User: The target is the HPF/RaiA family ribosome-associated protein from a Gemmatimonadales bacterium.

Target sequence: MQIQINTDSHIDANPDLRTSVEAAVAGTLGRFGERVTRIEVHLSDVNAQKGGRDIRCVMEARVAGLQPIMVDELARDVEVAVREAAGKMERALETRLGKLGRR

Starting nanobody, numbered sequentially along the chain: DVQLVESGGGLVQPGGSLRLSCAASESTISDYFMAWYRQGPGEQRELVAVINEDGNTLYADSVKGRFTISRDNAKNMVYLLMSNLRPEDTAVYYCNRLEGDPWGQGTQVTVSS

Here is the predicted structure of the unmutated complex.
């Protein structure tokens, strides 16, 4: 499972942040690795100019043989936004893959 | 640098429809996630819809079922078809890459009876 991380100009995507995001994604979604080929994480600071701290995470999962699944979450910081988006993605993947089932 | 120009806004009655257009220049947008945002008076800019490079979409709950984002990569264009418009949809609408900066001037949509 490949993990790609994209940030706007207001978020410093340093190696520590990249490692933290990758660990959060892999921890929640790693069990889908045979079906999910790529996770794209898109992070923006929607309040950078106003001094607030709202981070949007848009997350896309590419599922082998199926159309991609996209979710978003808005949270106070990057770590929370990513964890909540990954949790939402986990539920979406369970639903999508459960419908396809072993039947 | 991608330059983006929004158009198609205007005054419309509740229940009406508008189609917004976003013309990109200077660079091709075909490889980017593109999005529409909107900002009401005194509010933060909020995400309305996202479309990925392959045409897969994500919508804010407040517009789901009423708005349709689309793209025409050959024309370097993004569109937002808005149906069943409500007064709360009144805002300046902006088009951008999902991680994009800077922002265009936007196009004003006003929904008033």

Model: All structures and binding outcomes here are computed predictions, with no affinity measurements behind them.

User: What happens with tyrosine in place of Leu98, in the binder's CDR3?

Model: The predicted result is a large loss. Leu98 packs against His42 and Val58 on the target's strands, and with tyrosine the binder has no reliable pose. The longer, rigid ring may not fit the space that leucine fills.

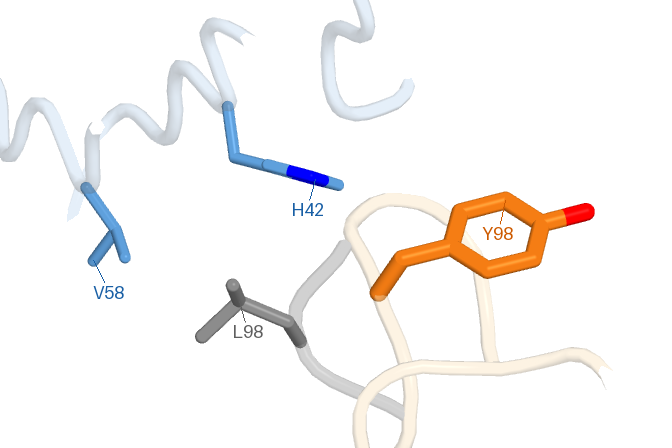
Tyrosine in place of Leu98, overlaid on the earlier pose near target His42 and Val58, with the old side chain gray, the new one orange and target residues blue. Only one of the repeated predictions is pictured each time, with dashes for its possible hydrogen bonds; the text goes by what most predictions agree on, which may be fewer bonds.

User: And isoleucine in place of Glu99, next door?

Model: The modelled interaction gets much weaker. The binder's Glu99 lies against target Asn6, Thr7, Asp8 and His42, and hydrogen-bonds to that histidine. Isoleucine cannot make such a bond and puts a hydrocarbon among polar groups, which may be why no dependable pose emerges.

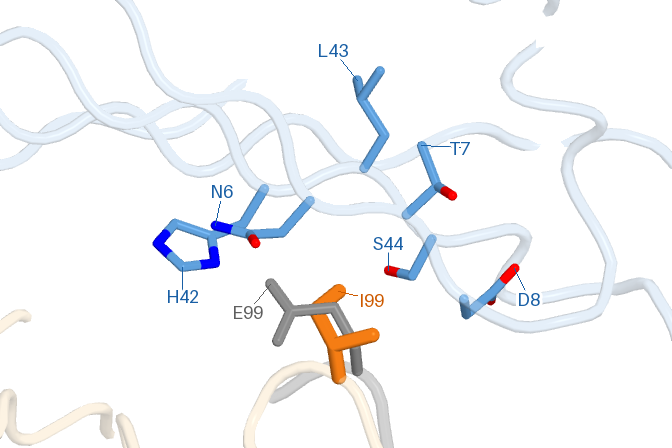
Isoleucine in place of Glu99, with target Asn6, Thr7, Asp8 and His42.

User: What about glutamine in place of Glu53, in CDR2?

Model: Predicted binding is essentially unchanged. The binder's Glu53 forms a salt bridge with target Arg62 but also sits near the like-charged Glu40. Glutamine only grazes both, while the binder's Asn52 gains packing against target Glu60. Removing an attraction and a repulsion together may roughly cancel out.

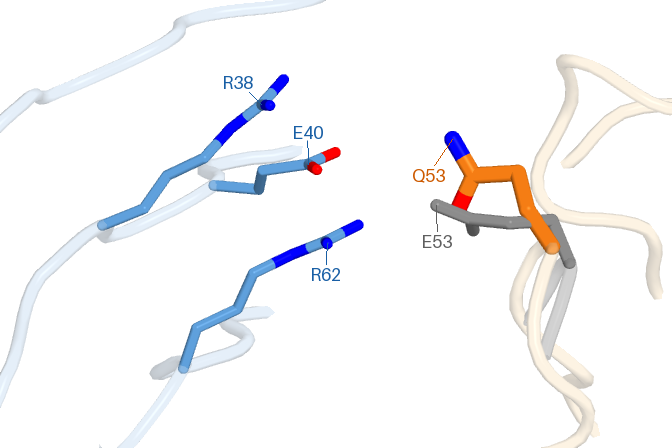
Glutamine in place of Glu53, with target Arg38, Glu40 and Arg62.

User: How does threonine in place of Val50, also in CDR2, fare?

Model: It is expected to hurt. Val50 rests against the target's Met70, whereas threonine makes no lasting contact. The two are similar in shape, but threonine trades a methyl for a hydroxyl, probably a poorer neighbor for the nonpolar methionine.

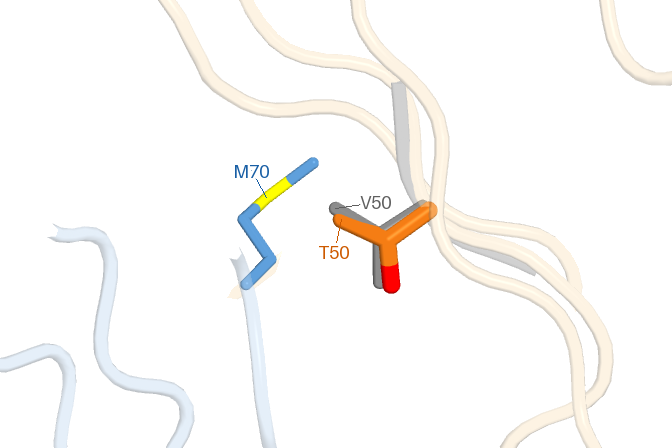
Threonine in place of Val50, beside target Met70.

User: What does serine in place of Thr57 do, farther along CDR2?

Model: The predicted effect is neutral. Either side chain only brushes target Met70, so the threonine methyl seems to add little. The binder's Val50 also stops packing against Met70, which suggests that this contact alone does not explain the previous result. The starting nanobody remains the best design so far.

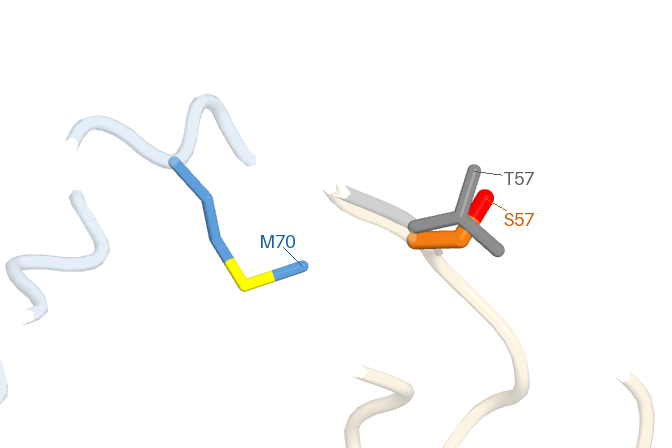
Serine in place of Thr57, beside target Met70.

User: Back in CDR3, what about serine in place of Glu99?

Model: This design is predicted to bind more weakly. Serine keeps the packing against target Thr7 and Asp8 and hydrogen-bonds to the backbone of Leu43, but glutamate's contacts with Asn6 and His42 are gone. A small polar residue seems able to preserve a pose, though its new bond apparently does not make up for losing the histidine.

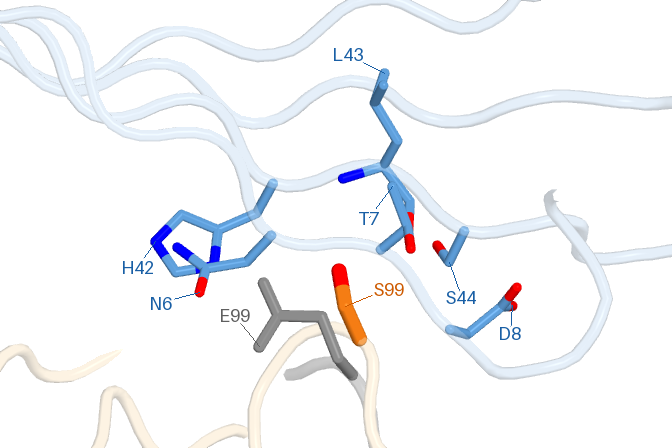
Serine in place of Glu99, with target Asn6, Thr7, Asp8, His42 and Leu43.

User: And serine in place of Leu98?

Model: That brings a large predicted loss. Leucine's packing against target His42 and Val58 gives way to an uncertain pose. Serine is short and polar, so it probably leaves this patch uncovered.

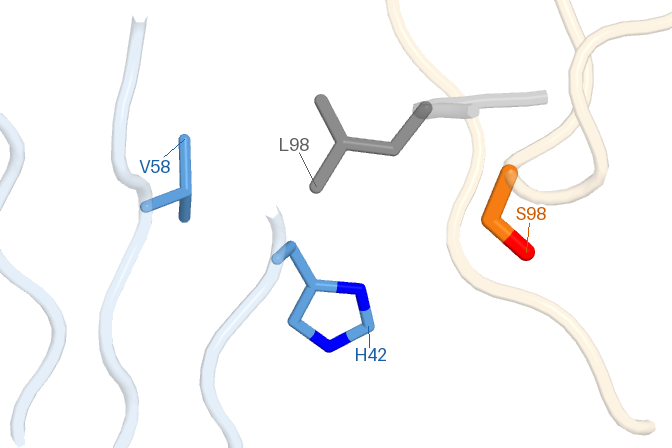
Serine in place of Leu98, overlaid on the earlier pose near target His42 and Val58.

User: What comes of threonine in place of Asn52, in CDR2?

Model: The predicted effect is strongly negative. The binder's Asn52 hydrogen-bonds to target Glu60, and with threonine the complex has no trustworthy arrangement. Threonine is also polar, but it branches close to the backbone and may not put its polar group where asparagine does.

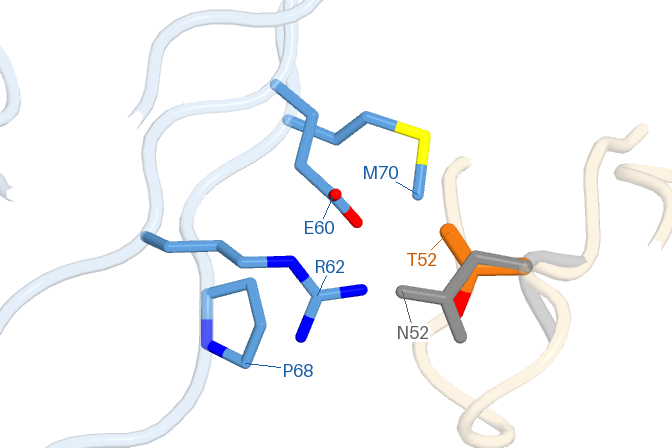
Threonine in place of Asn52, overlaid on the earlier pose near target Glu60, Arg62, Pro68 and Met70.

User: How about histidine in place of Glu99?

Model: It is expected to hurt badly. Where glutamate bonds to target His42 and lies along Asn6, Thr7 and Asp8, histidine yields no convincing pose. Hydrogen-bonding ability alone therefore seems insufficient, and the ring may be too bulky or rigid for this spot.

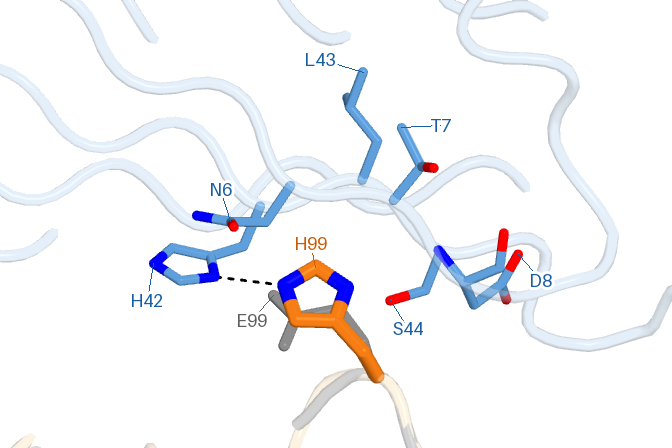
Histidine in place of Glu99, with target Asn6, Thr7, Asp8 and His42.

User: What does valine in place of Leu98 give?

Model: The modelled interaction weakens sharply, and the pose becomes unreliable. Valine is nonpolar but one carbon shorter, so it may fall short of target His42 and Val58. Taken with tyrosine and serine, this suggests that the site is sensitive to leucine's size and shape.

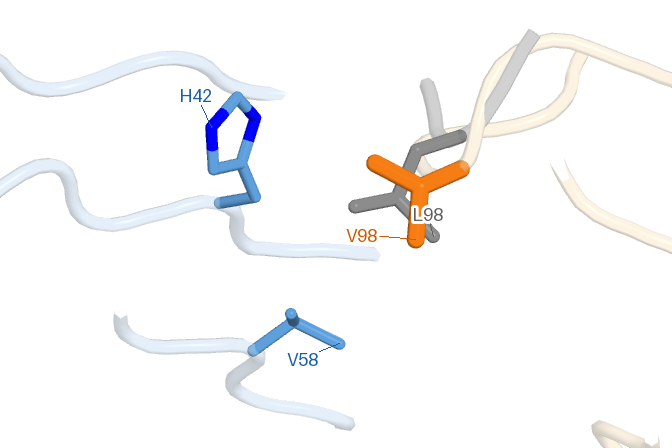
Valine in place of Leu98, with target His42 and Val58.

User: In CDR1, what happens with leucine in place of Phe33?

Model: The binder is predicted to bind far more weakly. Phe33 spreads across target Glu40, His42, Glu60 and Met70, bridging neighboring strands, and leucine leaves the binding position in doubt. A broad, flat ring probably covers this surface in a way that a smaller branched chain cannot.

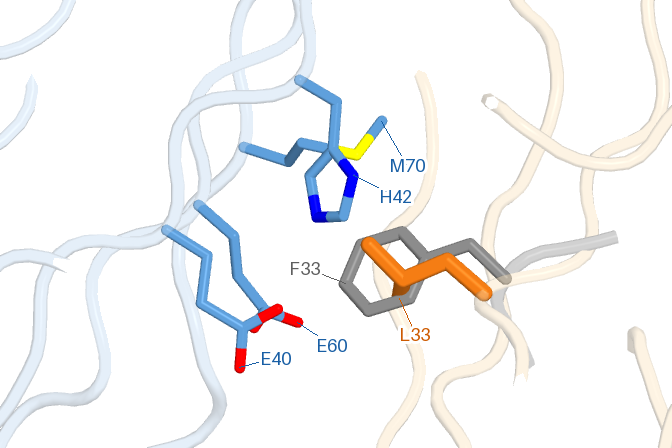
Leucine in place of Phe33, with target Glu40, His42, Glu60 and Met70.

User: And tryptophan in place of Val50?

Model: A large loss is predicted. Valine sits against target Met70, while tryptophan gives no credible pose and may crowd the interface. Along with the threonine result, that points to a compact, nonpolar side chain here. None of the mutations up to this point is carried forward.

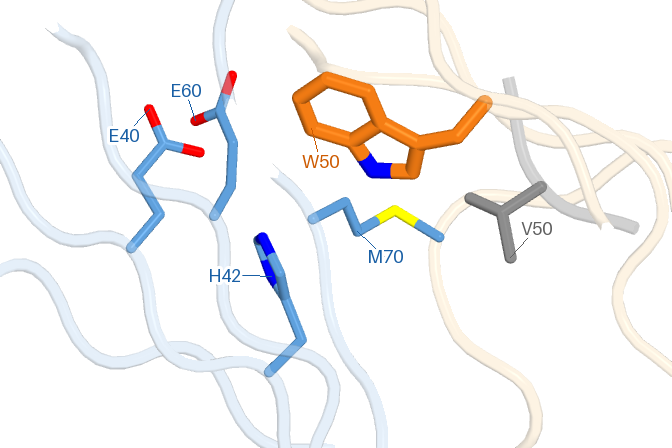
Tryptophan in place of Val50, with target Glu40, His42, Glu60 and Met70.

User: What about arginine in place of Glu53?

Model: This is a predicted gain, and it becomes the best design so far. Glutamate pairs with target Arg62 while sitting close to the negative Glu40. Arginine instead forms a salt bridge with Glu40, though it comes near the target's positive Arg38. Since neutral glutamine makes no difference, the new charge pair is a likely source of the gain.

The surroundings shift too and may contribute. The binder's Asn52 now packs against target Met70 and its Asn56 hydrogen-bonds to target Gln67, while its Val50 loses the packing with Met70.

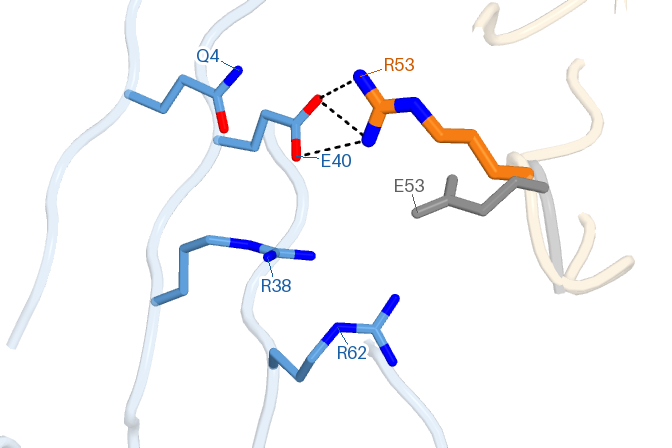
Arginine in place of Glu53, with target Arg38, Glu40 and Arg62.

User: With Arg53 kept, what does aspartate in place of Asn52 do?

Model: The binder is predicted to bind more tightly, so this is now the best design so far. Asparagine hydrogen-bonds to target Glu60 and packs against Met70. Aspartate, nearly the same shape, packs against Glu60 and forms a salt bridge with target Arg62, the partner that position 53 gave up. That attraction seems to outweigh having a like charge beside Glu60.

Elsewhere, the binder's Val50 regains its packing against Met70, and its Asn56 loses the bond to Gln67.

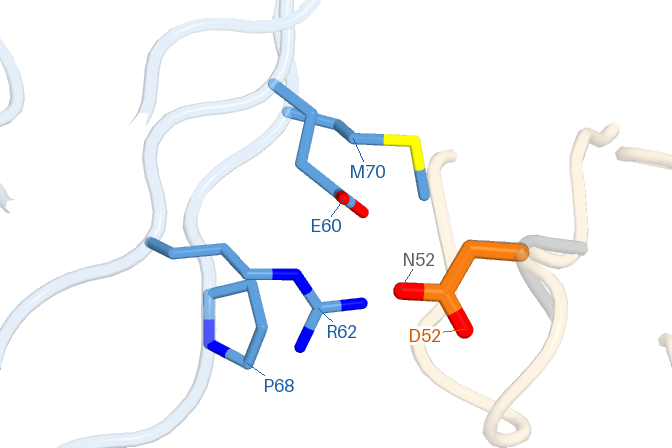
Aspartate in place of Asn52, with target Glu60, Arg62, Pro68 and Met70.

User: On the design carrying Asp52 and Arg53, how does serine in place of Leu98 fare?

Model: The predicted effect is strongly negative, as it is on the starting nanobody. The binder adopts a different pose, in which Ser98 only skims target Met70 and leucine's packing against His42 and Val58 is gone. The new CDR2 salt bridges apparently cannot hold the original arrangement without that leucine.

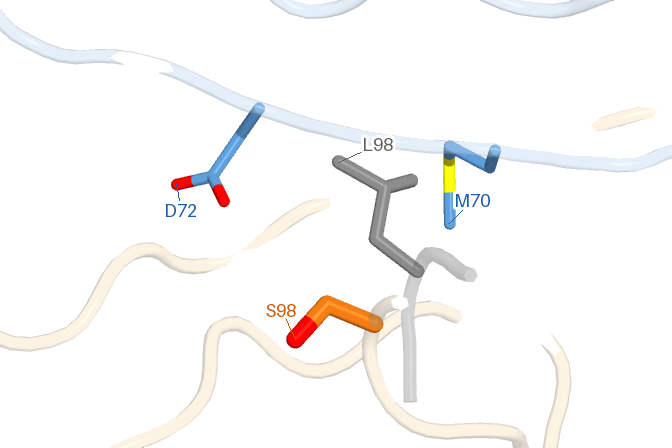
Serine in place of Leu98, with the earlier binder overlaid on the new pose near target Met70 and Asp72.

User: What about tryptophan in place of Asp52?

Model: The modelled interaction gets far weaker. Aspartate packs against target Glu60 and pairs with Arg62, whereas tryptophan produces no dependable pose. It removes the charge and adds a large ring, and either could be responsible. Across the residues tried, this position seems to suit the short, flat polar group shared by asparagine and aspartate.

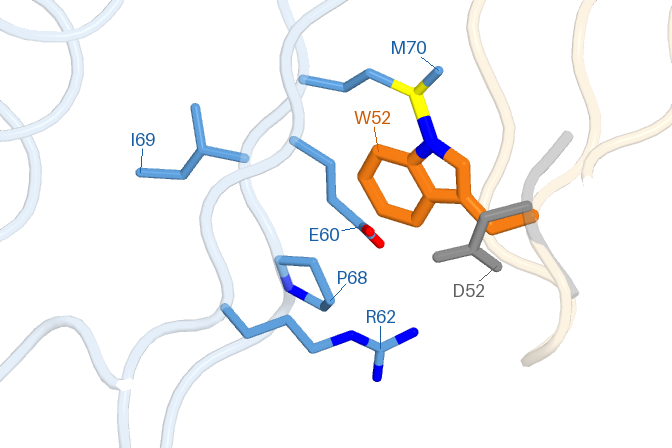
Tryptophan in place of Asp52, with target Glu60, Arg62, Pro68 and Met70.

User: And asparagine in place of Asp101, in CDR3?

Model: Predicted binding stays about level, and the mutation is not kept. Asp101 hydrogen-bonds to target Ser9 in the starting complex, but in the best design so far it merely grazes target His10. Asparagine makes no persistent contact, so the charge at this edge of the interface appears to matter little.

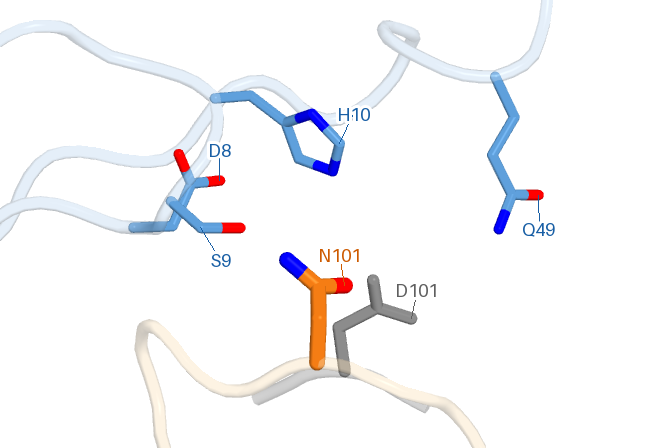
Asparagine in place of Asp101, with target Asp8, Ser9 and His10.

User: Which design comes out best overall?

Model: It is the one with arginine in place of Glu53 and aspartate in place of Asn52. Together they give a large predicted gain over the starting nanobody, and the interface is modelled with confidence.

Its sequence is: DVQLVESGGGLVQPGGSLRLSCAASESTISDYFMAWYRQGPGEQRELVAVIDRDGNTLYADSVKGRFTISRDNAKNMVYLLMSNLRPEDTAVYYCNRLEGDPWGQGTQVTVSS

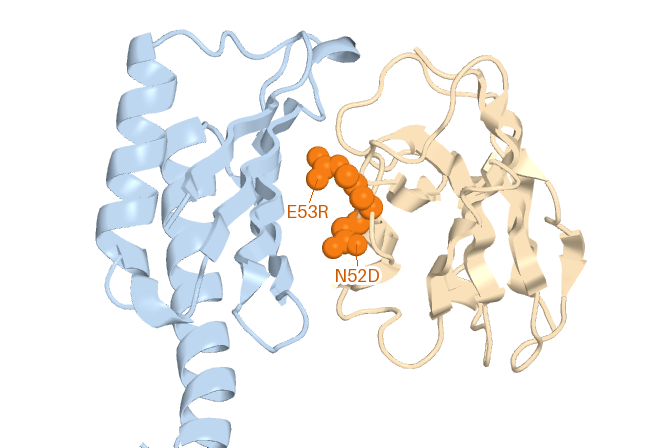
The whole final complex, with the target pale blue, the binder pale orange and the side chains that differ from the start as orange spheres.

User: What does this target want from a binder?

Model: The predictions favor close-fitting side chains over the target's strands. On the binder, that means an aromatic ring at 33 across target Glu40, His42 and Glu60, leucine at 98 against His42 and Val58, and a compact nonpolar residue at 50 by Met70. Glutamate is preferred at 99, where it hydrogen-bonds to target His42 and lies along Thr7 and Asp8.

In CDR2, they favor charges matched to individual partners: a positive residue at 53 for target Glu40 and a short acidic one at 52 for Arg62. The binder's Asp54 also pairs with Arg62, and its Gln44, Leu47, Asn56 and Leu58 add further contacts, but these positions are not varied, so their importance is untested. Binder positions 57 and 101 tolerate the conservative mutations tried.

The predictions argue against bulky rings at binder positions 50, 52, 98 and 99, smaller side chains at 33, 98 and 99, and threonine at 50 or 52. Even a mild-looking swap, such as valine in place of Leu98, is expected to cost a great deal at the center of this interface.